An arginine on a loop of the target meets two aspartates from the nanobody, and makes a salt bridge with each. The target is an M67 family peptidase from Gammaproteobacteria, possibly just one domain of it. Every structure and outcome here is a model's prediction, and none has been measured.

Target sequence: MAYRKTFKGPQLPGVFLTADSIHLPTTIVDVLCDYARASPQREICGILAIRGGAVVGHYPVRNTARESQHRFEMDPRQQIGAFRSMRKRGEELFAIYHSHPNGSAQPSEHDVSRHEYPEAYCFIISLQRQSDPVLGAYRIANGIFTRVGLEVEPS

Starting nanobody: QVQLQESGGGLVQAGGSLRLSCAASGSTISDYVMGWYRQAPGKLRELVAAIDSDGDTDYADSVKGRFTISRDNAKNTVYLQMNSLKAEDTAVYYCNAFKISGFSKVDYWGQGTQVTVSS

Computed backbone of the complex, before any changes:
């Protein structure tokens, strides 16, 4: 009898882990971590775009949140500008990322409730250990988050 | 290419103040995140303060409330006002200009200026 593993025990209530894996080059991970480290007490954010199965677009976006130590809101002009650039270049939305200067790489309840693009992955860079940033990947839809496997490829 | 030159370092007594300057040449710094880093003997280089292209600032916990970073894009210069100096602030202070370009980082470093705080 074949058993398919569709659920790993929860680290958080109501959370599922899937077998989905994302493969990212080390260069992309390093750029995101370096960006986050340059803003150690304020969240950074931005957009990653995909074309032909490869992450090819990167659009850093200003965080306009009032409490930017633990919140992010993408600047609407820059967000619109990013989507226009993606359309012109034949790119599609792949991920929206932000950093947690003092928290883990897991989404907060606020992150889950505010994620507006369920088709996009949510990437979180944690600076809880500034010398050793951690990147987490998630799908967020219907008020829950699901961890996605992340494989960092040598460059 | 951006070249950065720090000045304003020196010897100061605990509780005193210094103002560091970082003059940039070769290109404008208006679209860079500007930062001050420091390195004490036997320690890793650490971020002290940063100011982005929109003027938003970020500070290490150890200097918050005592240090102020500012920028003057017309003079292509960044400043660090250091007040209430302590012995643990003794280090070489470096200016940094940083931005993300696609999937590459672009950063430039100054040569550093020594700050020594005596008790």
């Amino acid at each position: 009898m074949a058993y398919r593993k569709t659920f790993k025990g929860p680290q958080l209530p109501g959370v599922f882990l899937t077998a989905d894996s994302i493969h990212l080059p080390t260069t992309i991970v390093d750029v995101l971590c370096d960006y986050a480290r340059a803003s150690p007490q304020r969240e950074i954010c931005g957009i990653l775009a995909i074309r032909g199965g490869a992450v090819v677009g990167h659009y850093p976006v200003r965080n306009t949140a009032r409490e930017s130590q633990h919140r992010f809101e993408m600047d609407p002009r820059q967000q619109i500008g990013a989507f226009r650039s993606m359309r012109k270049r034949g790119e599609e939305l792949f991920a929206i990322y932000h950093s947690h200067p003092n928290g883990s790489a897991q989404p907060s309840e606020h992150d889950v409730s505010r994620h507006e693009y369920p088709e996009a992955y949510c990437f979180i860079i944690s600076l809880q250990r500034q010398s050793d940033p951690v990147l987490g990947a998630y799908r967020i839809a219907n008020g829950i988050f699901t961890r996605v496997g992340l494989e960092v490829e040598p460059s | 290419q951006v070249q950065l030159q720090e000045s304003g370092g020196g010897l100061v007594q605990a509780g005193g103040s210094l103002r560091l300057s970082c003059a940039a040449s070769g290109s404008t710094i208006s679209d860079y995140v500007m930062g001050w880093y420091r390195q004490a003997p036997g320690k890793l280089r650490e971020l002290v303060a940063a100011i982005d292209s929109d003027g938003d600032t970020d500070y290490a916990d150890s200097v918050k409330g005592r240090f102020t970073i500012s920028r003057d894009n017309a003079k292509n210069t960044v400043y660090l006002q250091m007040n209430s100096l302590k012995a643990e602030d003794t280090a070489v202070y470096y200016c940094n200009a940083f931005k993300i370009s696609g999937f590459s980082k672009v950063d430039y470093w100054g040569q550093g200026t020594q700050v020594t705080v005596s008790s």

Numbering runs sequentially along each chain, with no antibody scheme. That arginine is the target's R62, and its partners are D54 and D56 in the binder's CDR2. Nearby, binder D58 lies along the target's S39–R42 loop. In CDR3, I100 rests on the target's helical V31 and Y35, K105 pairs with target D34, and F103 sits against target I28, L48 and the V55–H58 strand. Each step makes a swap in the incumbent, the best design so far, and is judged against it.

We begin with A50W, at a CDR2 alanine that only grazes target A38. The resulting binder is likely looser than the incumbent. The model cannot place it confidently, so there are no new contacts to read, though tryptophan may simply be too large for the space.

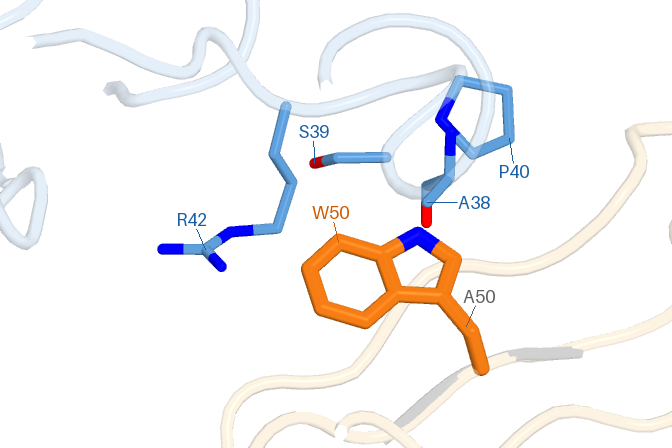
A50W laid onto the earlier design's pose near target A38, S39, P40 and R42, with the old side chain gray, the new one orange and the target's residues blue. These views use one predicted model apiece and draw its polar contacts as dashes; the text goes by what most predictions agree on, which may be fewer bonds.

F98L changes a CDR3 phenylalanine that packs against target A38. This variant is predicted to bind worse, and has no reliable pose. Leucine keeps the greasy character, so the loss may come from giving up the ring's reach and flat face.

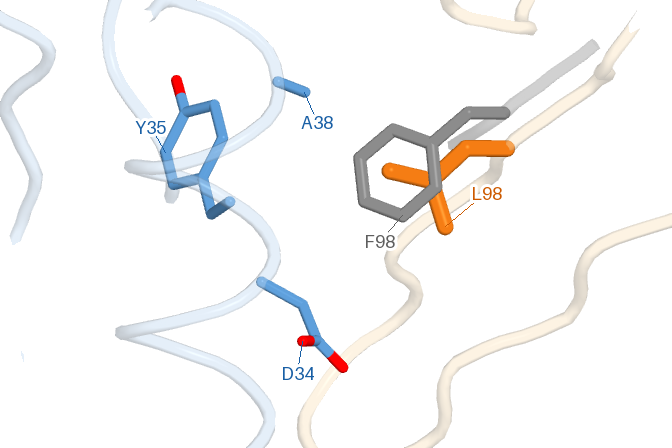
F98L with target D34, Y35 and A38.

A50N puts a polar side chain where the binder's alanine brushes target A38. Relative to the incumbent, predicted binding deteriorates, and the pose is uncertain. Asparagine and tryptophan have little in common beyond being bigger than alanine, which suggests that room is short here.

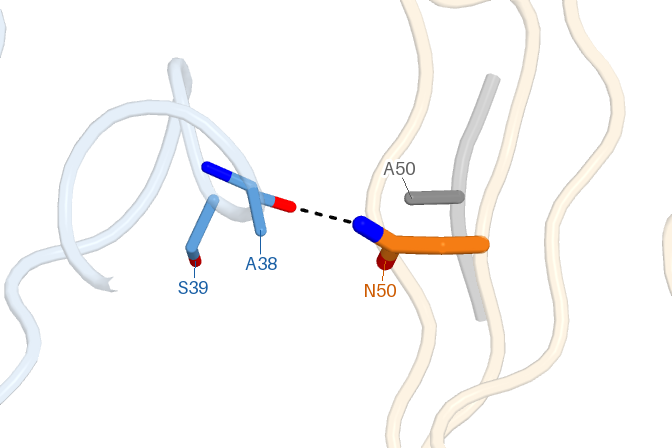
A50N with target A38 and S39.

D58Y replaces a busy CDR2 residue. The aspartate packs on target S39, P40 and Q41, and hydrogen-bonds to S39 and the backbone of Q41 and R42. The model estimates that the swap diminishes binding, and offers no trustworthy pose. A compact carboxylate suits a loop's backbone NH groups, and tyrosine probably cannot stand in for it.

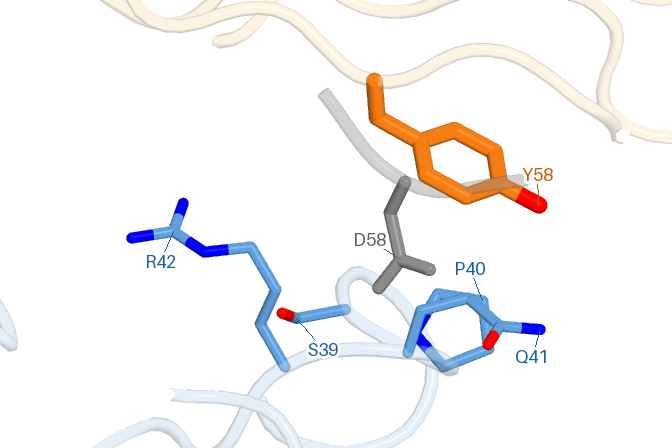
D58Y with target S39, P40, Q41 and R42.

D58E lengthens that same loop-binding aspartate by one carbon. Once it is in the sequence, affinity is expected to be lower. Again the complex has no dependable pose. Since the charge is preserved, the likely lesson is that these hydrogen bonds need the carboxylate at just the right distance.

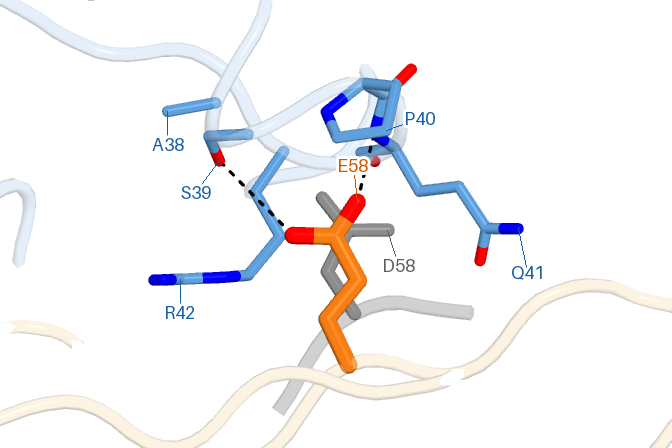
D58E with target A38, S39, P40, Q41 and R42.

D54F swaps out a CDR2 aspartate that packs against target R62 and forms a salt bridge with it. This binder is likely far tighter, and becomes the incumbent. F54 packs on R62 and reaches target Q78, while framework D61 loses a hydrogen bond to target Q41. An aromatic face can lie against arginine's flat, charged tip, and binder D56 still supplies a salt bridge, so the ring may add more than a second acid did.

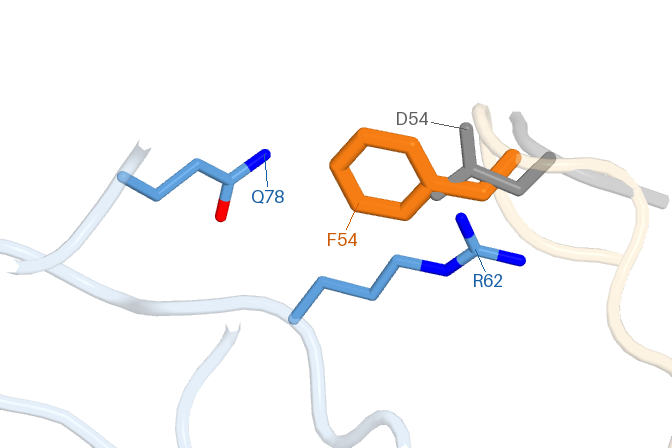
D54F with target R62 and Q78.

D52Y changes a CDR2 aspartate that, in the new incumbent, forms a salt bridge with target R42. The variant is predicted to bind far worse. Y52 hydrogen-bonds to target S39 instead. Binder D58 picks up a salt bridge with R42 but loses its packing and backbone hydrogen bond with target Q41, and binder F98 leaves target D34. The bulky ring seems to disturb contacts well beyond its own.

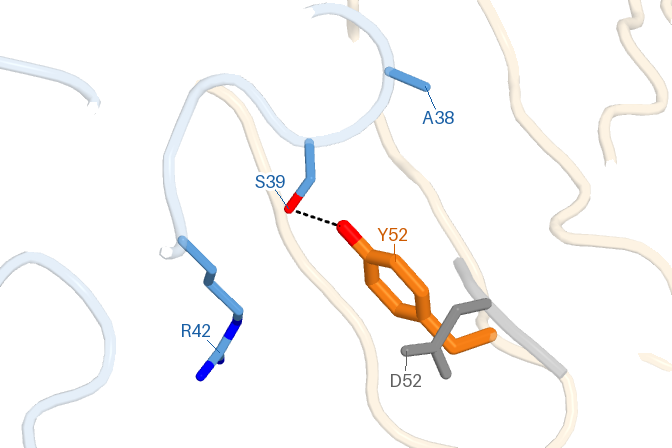
D52Y with target A38, S39 and R42.

D56W replaces the CDR2 aspartate that now packs on target R42 and bridges to both R42 and R62. Against the incumbent, predicted binding deteriorates sharply. W56 packs on both arginines, and the binder's K64 and Y59 backbone gain hydrogen bonds to target Q41, but the salt bridges from this position are gone. A spot between two positive charges apparently needs an acid more than a ring.

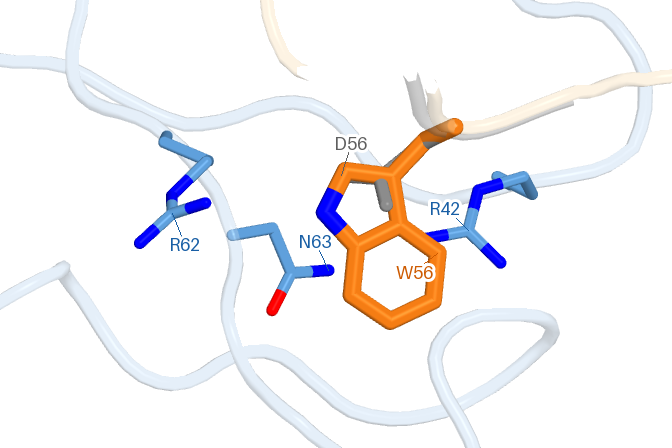
D56W with target R42, R62 and N63.

F98L comes up again, now in a design where the phenylalanine packs on target D34, Y35 and A38. The model estimates that it weakens binding. This time there is a pose to inspect, and L98 only skims D34 and A38. That supports the idea that leucine covers too little of this helix.

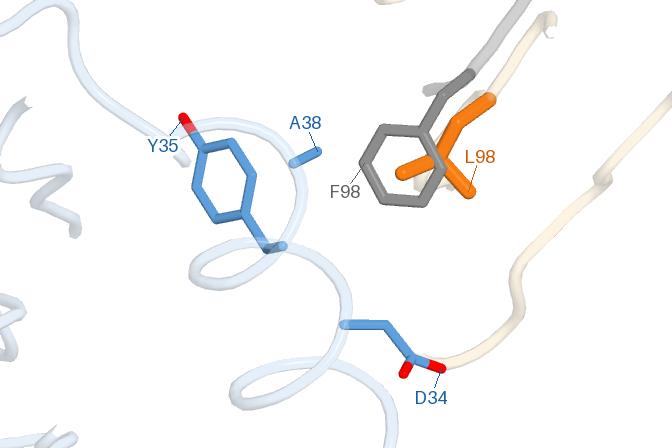
F98L with target D34, Y35 and A38.

F54A trims the binder's ring on target R62 and Q78 to a methyl group. With alanine in place, affinity is expected to fall. A54 hardly reaches R62 and loses Q78, which suggests that the ring itself contributes, beyond any benefit of removing the original acid.

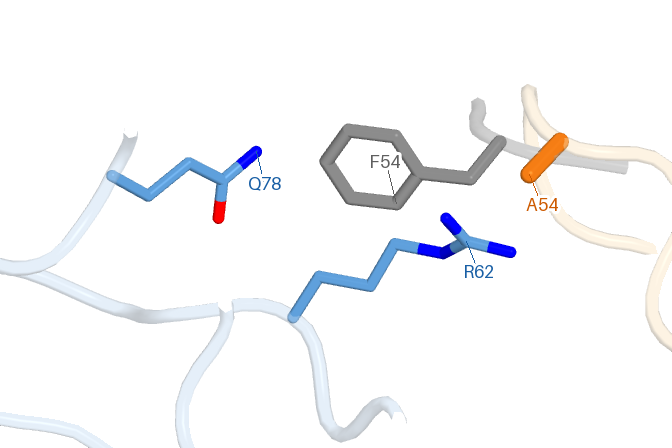
F54A with target R62 and Q78.

F54L offers target R62 and Q78 a branched hydrocarbon in place of that ring. The binder is likely much looser than the incumbent, and the model finds no convincing pose. Being hydrophobic does not seem to be enough, though no contacts explain why leucine fares worse than alanine.

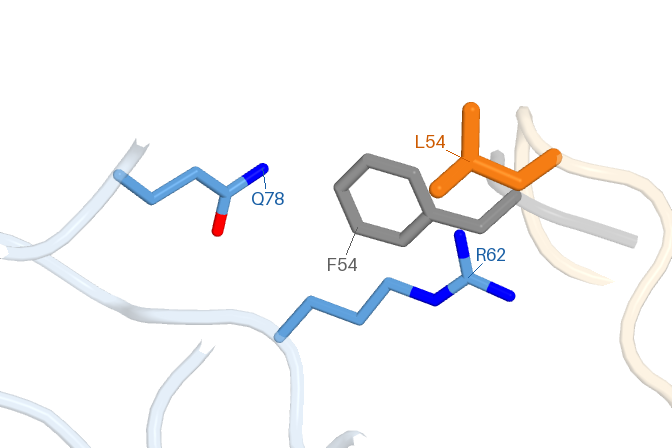
F54L with target R62 and Q78.

F54E trades the same ring, and its packing on target R62 and Q78, for a long acid. This variant is predicted to bind less well. E54 packs on R62, but makes no salt bridge and misses Q78. Taken together, the swaps here point to an aromatic face as the useful feature.

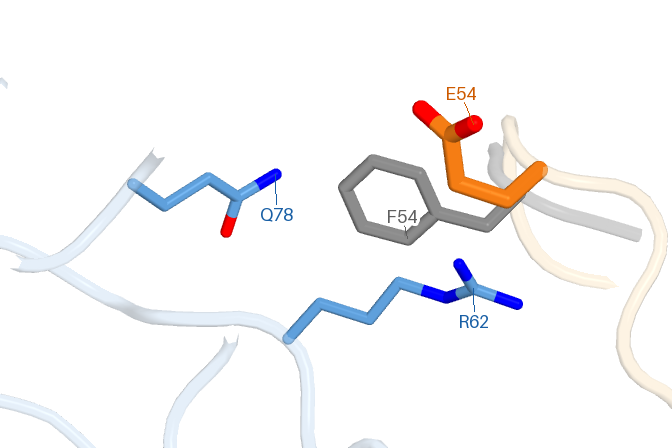
F54E with target R62 and Q78.

D52E extends the binder aspartate that pairs with target R42. Compared with the incumbent, predicted binding declines. E52 makes only glancing contact with R42, and binder F98 again loses its packing on target D34. Both replacements at this position break the salt bridge, so length probably matters as well as charge.

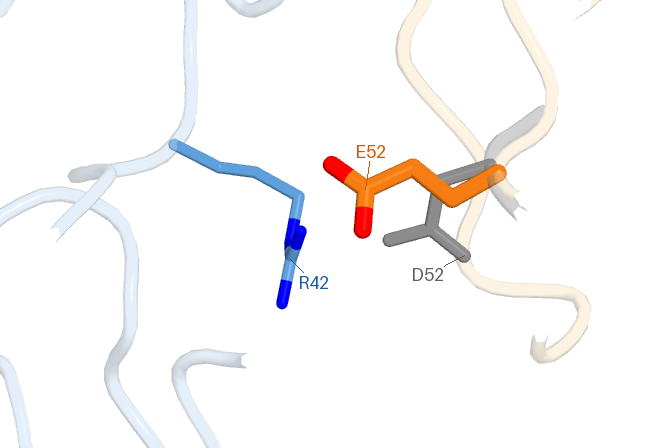
D52E with target R42.

V33I adds one carbon to a CDR1 valine that lightly touches target A38. The model estimates that this boosts binding, and the variant takes over as incumbent, carrying F54 with it. I33 packs on target Y35, which the binder's F98 and I100 also touch. The added reach plausibly fills out this hydrophobic cluster while keeping valine's branched shape.

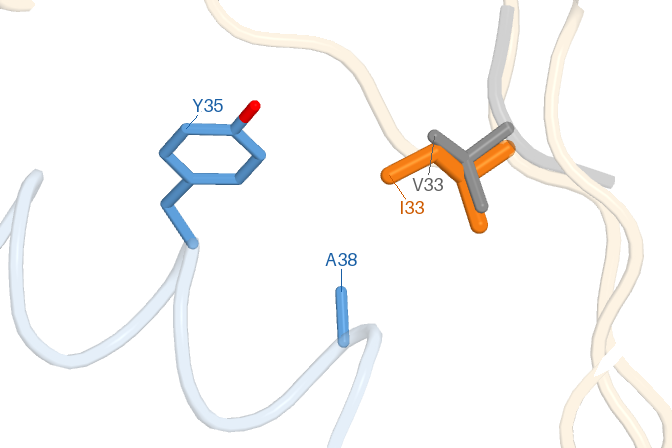
V33I with target Y35 and A38.

S104W puts a large ring at a CDR3 serine that just brushes target V31. Once it is in the sequence, affinity is expected to drop. W104 still only brushes V31, so the bulk buys no new packing, but the contacts do not explain why it does harm.

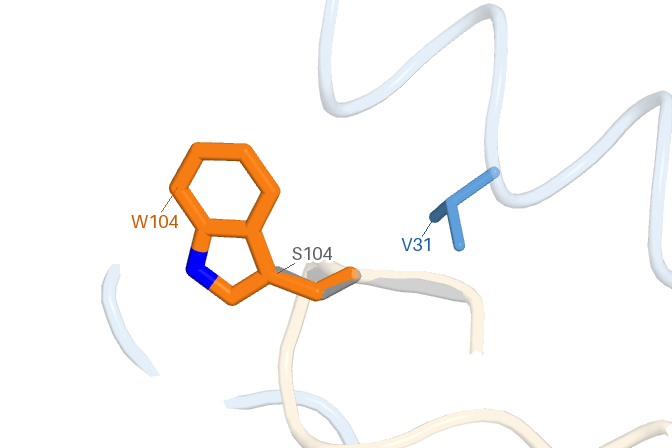
S104W with target V31.

The best design overall carries D54F and V33I, and is predicted to bind far better than the starting nanobody.

Final sequence: QVQLQESGGGLVQAGGSLRLSCAASGSTISDYIMGWYRQAPGKLRELVAAIDSFGDTDYADSVKGRFTISRDNAKNTVYLQMNSLKAEDTAVYYCNAFKISGFSKVDYWGQGTQVTVSS

Its modelled interface is moderately confident. Binder F54 still packs on target R62, although its contact with Q78 and the salt bridge from binder D52 do not appear in this final structure, so both are less certain.

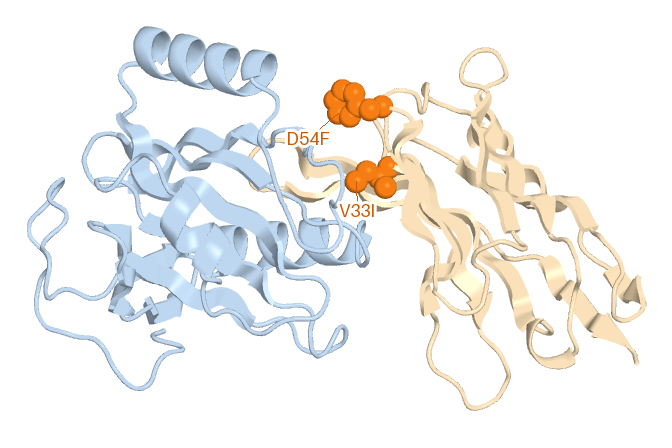
The whole final complex, with the target pale blue, the binder pale orange and the side chains that differ from the start shown as orange spheres.

So what does this target want? Around its arginines, the predictions favor a division of labor: an aromatic ring at binder position 54 to lie against R62, and an aspartate at 56 to bridge R42 and R62. They also favor aspartate at binder 52, near R42, and at 58, where it hydrogen-bonds to the target loop's backbone. Along the target helix bearing Y35 and A38, they favor hydrophobic side chains with enough reach, namely isoleucine at binder 33 and phenylalanine at 98. The binder's L47, I100, G102, F103 and K105 hold their contacts in both the starting and final designs, but no swap tests them.

The predictions argue against rings at binder 52, 56 and 58, glutamate at 52 and 58, leucine in place of the phenylalanines at 54 and 98, and tryptophan at 104. Position 50 appears best left small. Extra size is favored only where it finds a matching surface without costing a well-placed aspartate its job.